Variants of an antibody Fv against a Chromobacterium chemotaxis protein

The starting design was an antibody Fv that lay across helices and connecting loops of a Chromobacterium chemotaxis protein, or possibly one domain of it. All structures and binding changes here were predicted by computation, not observed in experiments.

The target sequence: MDLEQELANHAELKQCLKEALSRQSGLDAEVVSRDDRCELGQWLHSHAKGAHGGLGILQTCISRHAMLHREAGQIARLINQRRFQEAARALDDDALDVAISAAASSIHLLRQAIDEDKPAST

The starting design: VH: QVQLQQSGPRLVRPSQTLSLTCAISGDSITSKFTIWSWIRQSPSRGLEWLGRTEVSYGQYNYYAVSVKSRITVNPDTSRNQFTLQLNSVTPEDTALYYCARTKRPPYRKSGPTYWGQGTLVTVSS VL: QSALTQPASVSGSPGQSITISCTGTSSDGETLIAESWYQQHPDKAPKVLLYDVDKRASGVSSRFSGSKSGNTASLTISGLQAEDQADYHCSSYTESGQQVFGGGTKLTVL

Predicted complex (target, then binder):
């Protein structure tokens, strides 16, 4: 799993929402809103069952990644419902930015914890 | 090249089950960001989407409201194909049936870009 | 009963430009806007022309262009040619994931 690439992909989710709003184009809100319809989510949930499942930072990553998708999904649904002014206000609000930053920070800490805890690479 | 080859009976009796198969070559039914659909066409209703399946991150099926009580779309990963089953057919189910593949960008809606050859199914006594 | 309404037919002469409209209906706070356009010649499967409103599929002539205004998407064909005579369908999705096609427009090239 390339965590840096997946983190970059999730950081661009806000830009995807902005572009959809600007173009007034539809989004797949179910995919946007779920934490298990992307590679990072599949990887996090898989590691919760594996050798790193006892790491507290892993549970934090799962929670923050889910929050990121939930916040983004709410905006995607507003766009799909053509509630564009509400979507614009939600994109200007800090909630999505905070969720993105919190998930990114926890993923960096998780990577450090895995490297320190594990004698063999995964 | 992606190819969709349809097969199944072309005549079905009323009240029976219509069953069609779409075999996939040049791609995998489990490909990420890929949707596999059934669409039919008749003179009276035009193009009518029936349902879809996506299997890359678990099986997710969506069905048209008009047929959801009678339809099943089944992926078969071992044979790289998917099927349509439509129960309790009537003559109003007579149509040209297409399977289709959609390769969608992450987070975006998209429609089918590859279509099977079409199978004309007649529902008649 | 489509949530996307197209004219049943349009016609034009070679060299002219024509526009086919596709208007979405509103219900429960949702208004559909067509995002895709398909060309269908007799006895053939539909072929994608445009997606994401105005982006052309690979190999599609620049004579085909798309736009939208409000809840109406439009397909414009410039420099009309005899081979453009076909049925044209617009398409979109509802919030609940139901794919919808317009009723189709028969283009006749005179």
């Amino acid at each position: 799993m390339d965590l840096e690439q997946e983190l970059a992909n999730h950081a661009e989710l806000k830009q995807c929402l902005k572009e959809a709003l600007s173009r007034q184009s539809g989004l797949d809100a179910e995919v946007v809103s779920r934490d298990d319809r992307c590679e990072l989510g599949q990887w996090l949930h898989s590691h919760a069952k594996g050798a790193h499942g006892g790491l507290g930072i892993l549970q934090t990553c799962i929670s923050r990644h889910a929050m990121l998708h939930r916040e983004a999904g709410q905006i995607a649904r507003l766009i799909n419902q053509r509630r564009f002014q509400e979507a614009a206000r939600a994109l200007d609000d800090d909630a999505l930015d905070v969720a993105i930053s919190a998930a990114a920070s926890s993923i960096h800490l998780l990577r450090q914890a895995i490297d320190e805890d594990k004698p063999a690479s995964t | 090249q992606v190819q969709l080859q349809q097969s199944g009976p072309r005549l079905v009796r009323p009240s029976q089950t219509l069953s069609l198969t779409c075999a996939i070559s040049g791609d995998s039914i489990t490909s990420k960001f890929t949707i596999w659909s059934w669409i039919r066409q008749s003179p009276s209703r035009g193009l009518e989407w029936l349902g879809r399946t996506e299997v890359s991150y678990g099986q997710y099926n969506y069905y048209a409201v008009s047929v959801k009580s009678r339809i099943t779309v089944n992926p078969d990963t071992s044979r790289n194909q998917f099927t349509l089953q439509l129960n309790s057919v009537t003559p109003e189910d007579t149509a040209l049936y297409y399977c289709a593949r959609t390769k969608r960008p992450p987070y975006r809606k998209s429609g089918p870009t590859y279509w099977g050859q079409g199978t004309l199914v007649t529902v008649s006594s | 009963q489509s949530a996307l309404t197209q004219p049943a037919s349009v016609s034009g002469s070679p060299g002219q430009s024509i526009t086919i409209s596709c208007t979405g209906t509103s219900s429960d706070g949702e208004t559909l806007i067509a995002e895709s356009w398909y060309q269908q010649h007799p006895d053939k499967a539909p072929k994608v022309l445009l997606y994401d409103v105005d982006k052309r599929a690979s190999g599609v002539s620049s004579r085909f262009s798309g736009s939208k205004s409000g809840n109406t998407a439009s397909l414009t064909i410039s420099g009309l040619q005899a081979e453009d005579q076909a049925d044209y369908h617009c398409s979109s999705y509802t919030e609940s994931g139901q794919q919808v096609f317009g009723g189709g427009t028969k283009l006749t090239v005179l």

With each chain numbered sequentially, VH Y107 in CDR-H3 rested against target L13, V31 and V32, while VH R108 and K109 lay along the target loop from S25 to L27. CDR-H2 covered target R37 and its neighbors. On the VL side, D52 and D54 formed salt bridges with target R23, and CDR-L1 leaned on target R82.

The first mutant combined VH Y60W and R104L with VL G29R and D54Q, and was predicted to bind far worse. Originally, VH Y60 and R104 had been beside target R37, VL G29 had grazed target Q81, and VL D54 had paired with target R23. Losing that charge pair may have hurt, but the mutant could not be placed reliably and no swap could be singled out. The start remained the running best.

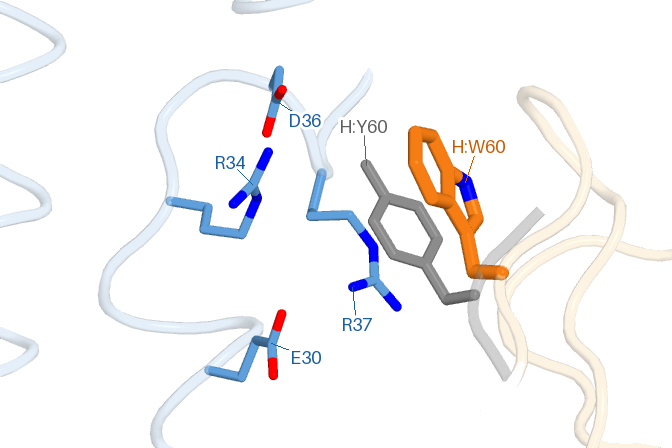
VH Y60W is overlaid on the earlier pose near target E30, D36 and R37, with the old side chain gray, the new one orange and target residues blue. Here and below, any dashes link polar atoms that lie close in one sampled model; the description keeps to bonds found in a majority of the models.

Next came VH R108L in CDR-H3, a large predicted gain. The arginine had hydrogen-bonded to target S25 but held its positive charge near target R23. Leucine only brushed the target loop from S25 to D28, so relief of repulsion seemed the likelier explanation. Nearby, VH R104 settled against target D28, and VH K109 gained a backbone hydrogen bond with target G26. This mutant became the running best.

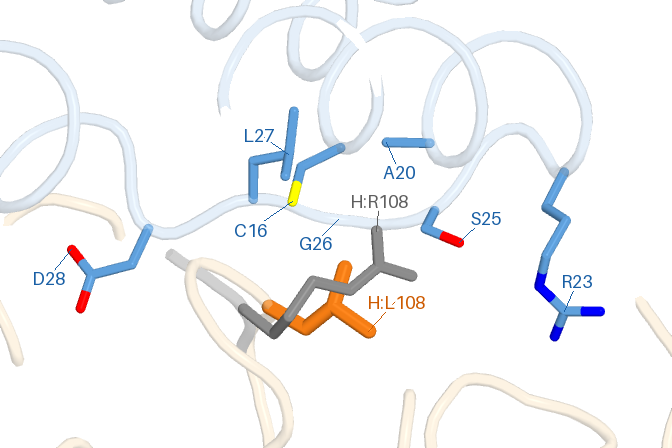
VH R108L is shown with target R23, S25, G26, L27 and D28.

The neighboring swap, VH Y107W, was predicted to be damaging. Tryptophan kept the tyrosine's contacts with target L13, C16, V31 and V32, retained the backbone bond to target D28, and reached target H69. However, VH R104 lost its packing and salt bridge with target D28, which may have outweighed the extra contact in this background. The swap was set aside.

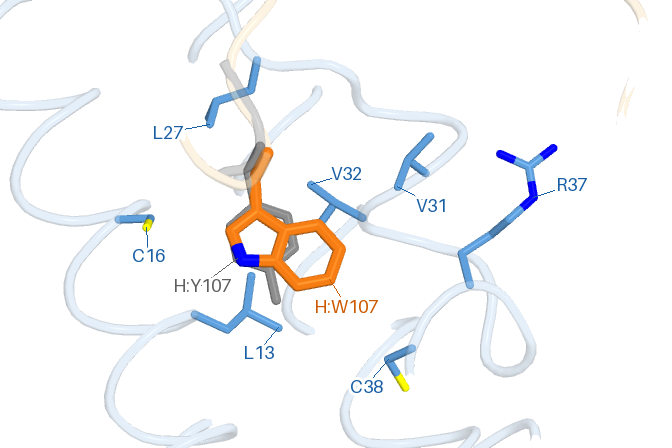
VH Y107W is shown among target L13, C16, V31 and V32.

Combining VH R104G, Y107R and L108D with VL K55A made the modelled interaction much weaker. The old residues had supplied, respectively, the salt bridge to target D28, hydrophobic packing around target V31, light loop contact and contact with target R23. No dependable pose emerged. Placing charges beside nonpolar surface was a plausible cause, though the swaps were not separated.

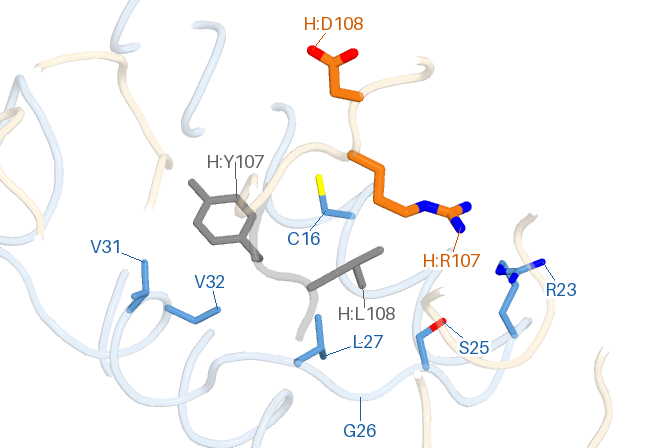
VH Y107R and L108D are overlaid on the earlier pose near target C16, L27, V31 and V32.

For VH Y57K in CDR-H2, the predicted effect was negative. Tyrosine had lain against target R37, C38 and E39, with its backbone hydrogen-bonded to target Q42. Lysine merely rested against Q42, suggesting that a flexible, charged side chain covered this patch poorly.

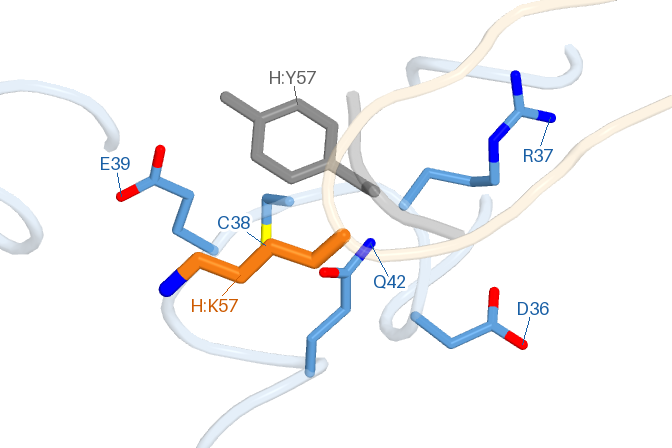
VH Y57K is shown beside target R37, C38, E39 and Q42.

VL G29H in CDR-L1 was predicted to be tolerated, with essentially no change. Glycine and histidine both just skimmed target Q81, as one might expect at the rim of an interface. The running best still carried only VH R108L.

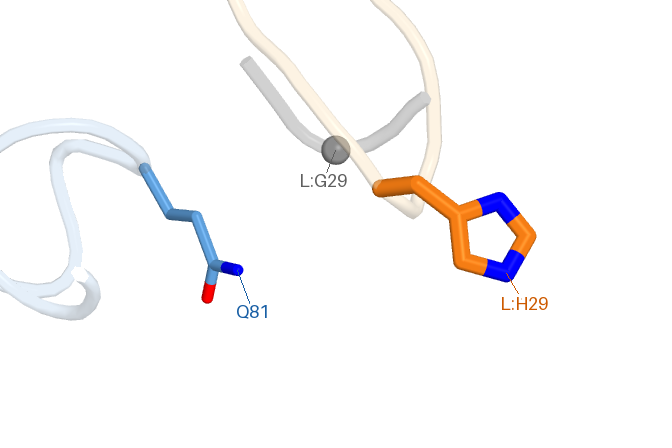
VL G29H is shown next to target Q81.

VL D54E in CDR-L2 brought a large predicted loss. Aspartate had formed a salt bridge with target R23, whereas glutamate hardly met it. VL D52 also lost its backbone hydrogen bond to that arginine, and VL K55 its packing there, although VL K68 gained a bond to the arginine's backbone. Since the charge was unchanged, the extra methylene probably upset a closely fitted arrangement. Aspartate stayed.

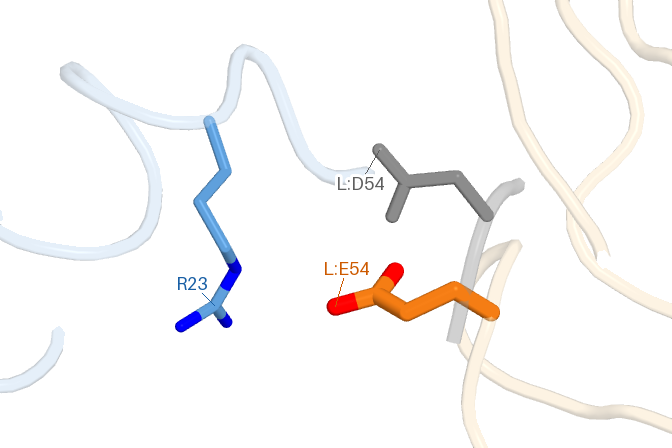
VL D54E is shown with target R23.

With VH L108H, the Fv was predicted to bind far worse. Leucine had lightly touched target S25 through D28, but the histidine mutant gave no trustworthy structure for comparison. A polar ring may have suited this spot less well than leucine's aliphatic side chain, which was retained.

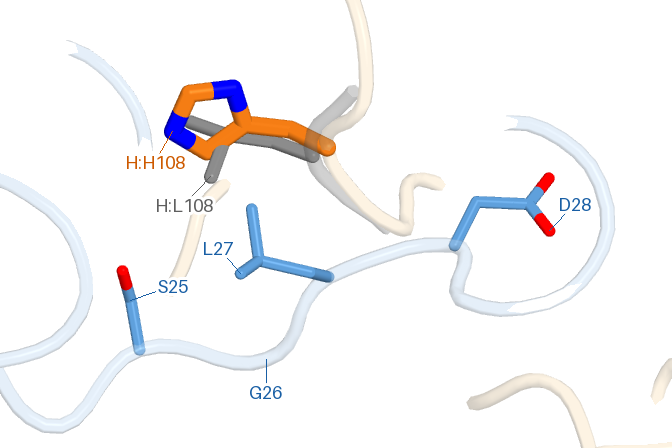
VH L108H is shown along target S25, G26, L27 and D28.

Another mutant joined VH E54R, Y57F and L108V to VL E30R, and its predicted effect was strongly negative. Beforehand, VH E54 had paired with target R37, VH Y57 had covered target R37 through E39, and VH L108 and VL E30 had made only glancing contacts. Reversing the charge opposite target R37 was an obvious suspect, but with simultaneous swaps and an uncertain pose, that remained an inference. None was kept.

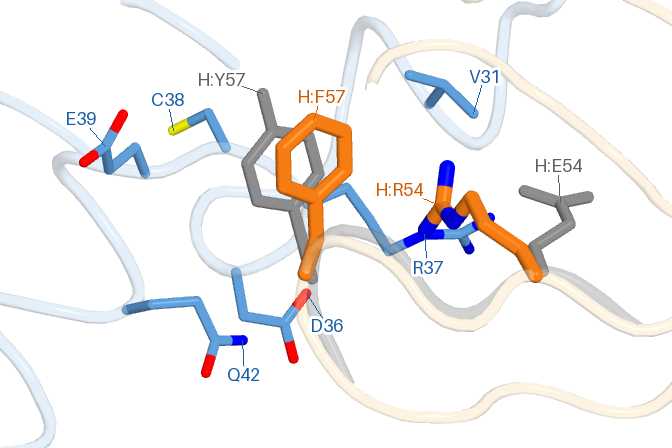
VH Y57F and E54R are overlaid on the earlier pose near target R37, C38, E39 and Q42.

VH K109N in CDR-H3 was predicted to be advantageous. Asparagine preserved lysine's backbone bond with target G26 and its packing against target G26 and L27, and added a hydrogen bond to the L27 backbone. Elsewhere, VH R52 gained a salt bridge with target D28, while VH Y60 and Y62 lost hydrogen bonds and some like charges drew closer. The new bonds apparently outweighed those costs, and VH K109N joined R108L in the running best.

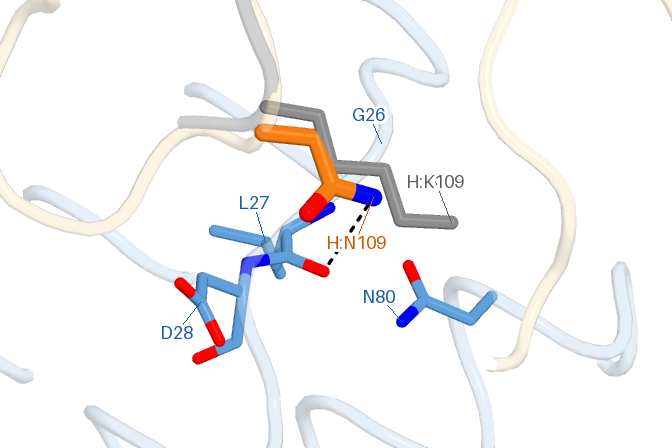
VH K109N is shown with target G26, L27, D28 and N80.

Then VH Y57L, Y107W and N109L were combined with VL G97Q, and the modelled interaction got stronger. VH L57 gave up target R37 but held target C38, E39 and Q42. VH W107 kept the tyrosine's contacts, extended to target N9, H10 and H69, and hydrogen-bonded to the N9 backbone. VH L109 lost asparagine's extra bond but kept the backbone link to target G26 and lay against target L27 and D28. VL Q97 brushed target D28 and E30, where glycine had made no steady contact.

The tryptophan's broader reach may have helped, yet that swap alone had been a predicted loss in an earlier background, so the credit belonged to the combination. All four swaps entered the running best.

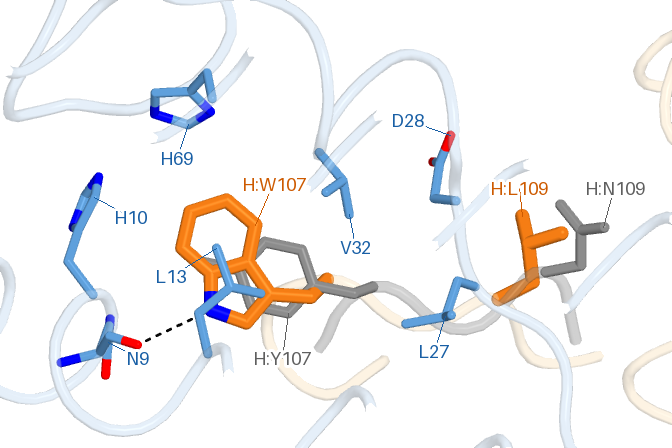
VH Y107W and N109L are shown among target N9, H10, L13, L27, D28 and H69.

VL I33S in CDR-L1 gave a predicted loss. Isoleucine had nestled against target G26 and N80, which serine scarcely reached. Farther away, VH Y62 lost its hydrogen bond to target E30 and VH W107 its contact with target H10, while VL D52 gained a bond to target S25. The distant losses may have mattered more than the local one. Isoleucine stayed.

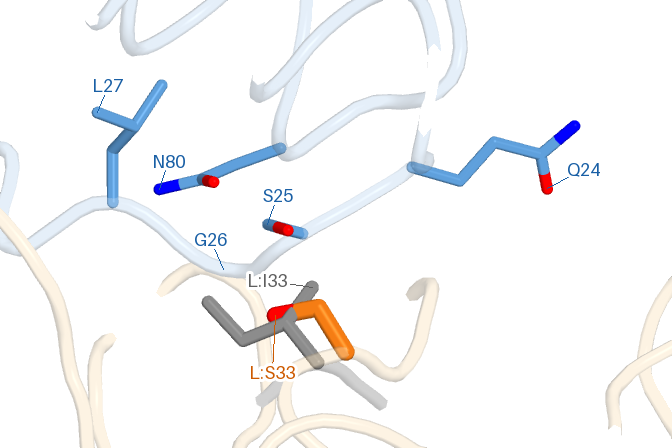
VL I33S is shown near target S25, G26 and N80.

The adjacent swap, VL A34G, left predicted binding about the same. Alanine's faint contact with target G26 disappeared, and the VL G70 backbone gained a hydrogen bond to target Q24. The methyl group seemed to matter little, and the running best was unchanged.

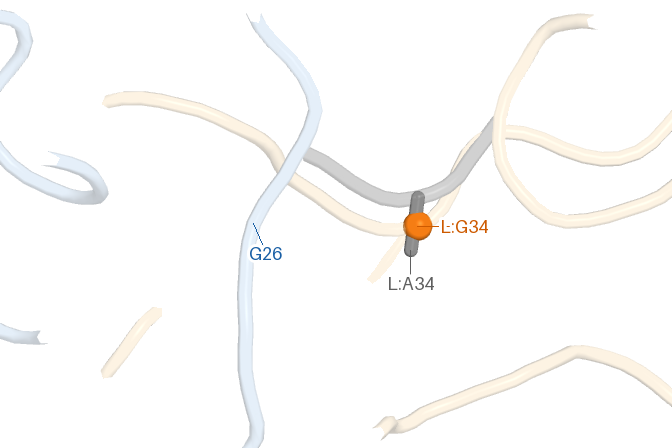
VL A34G is shown beside target G26.

VL I33G was predicted to be tolerated, with no appreciable gain, and was not carried forward. Glycine gave up the packing against target G26 and N80 and only grazed target S25, while VL T31 lost its packing against target R82. These contacts did not explain why glycine fared better than serine, but the result argued against a simple need for bulk.

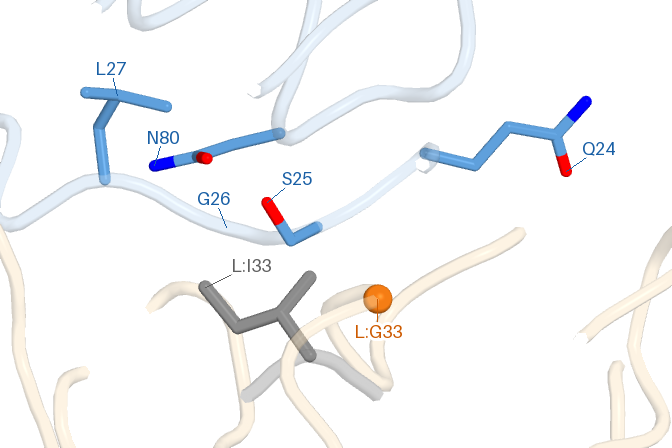
VL I33G is shown near target S25, G26 and N80.

The best design overall carried VH Y57L, Y107W, R108L and K109L with VL G97Q. Its interface was modelled with confidence, and it was predicted to bind far better than the start.

Its sequence: VH: QVQLQQSGPRLVRPSQTLSLTCAISGDSITSKFTIWSWIRQSPSRGLEWLGRTEVSLGQYNYYAVSVKSRITVNPDTSRNQFTLQLNSVTPEDTALYYCARTKRPPWLLSGPTYWGQGTLVTVSS VL: QSALTQPASVSGSPGQSITISCTGTSSDGETLIAESWYQQHPDKAPKVLLYDVDKRASGVSSRFSGSKSGNTASLTISGLQAEDQADYHCSSYTESQQQVFGGGTKLTVL

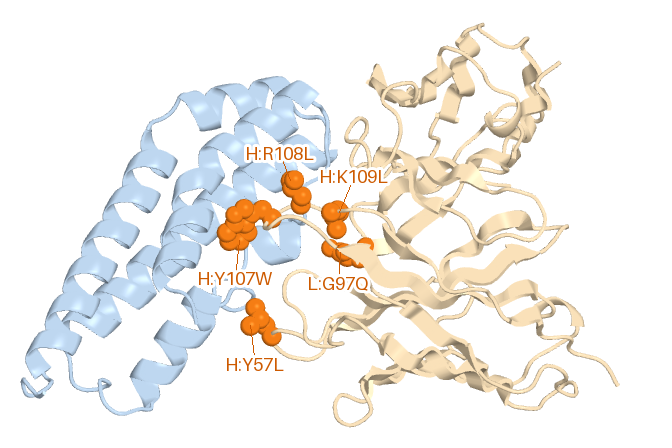
The whole final complex is shown with the target pale blue, the Fv pale orange and side chains that differ from the start as orange spheres.

So what did this target want from a binder? The predictions favored an aromatic residue at VH 107 against target L13, C16, V31 and V32, with tryptophan preferred only alongside other swaps. They favored leucine at VH 108, which finally rested against target C16 and L27, and an uncharged residue at VH 109 that kept the backbone bond to target G26. At VH 57, tyrosine, or leucine in combination, covered the patch around target C38 and E39.

Around this core, the predictions favored acids facing the target's arginines: VL D52 and specifically aspartate at VL 54 for R23, and probably VH E54 for R37. VL 29 and 34 accepted the swaps tried. The choices to avoid were arginine or histidine at VH 108, lysine at VH 57, glutamate at VL 54, serine at VL 33 and, less certainly, any charge aimed at the hydrophobic patch.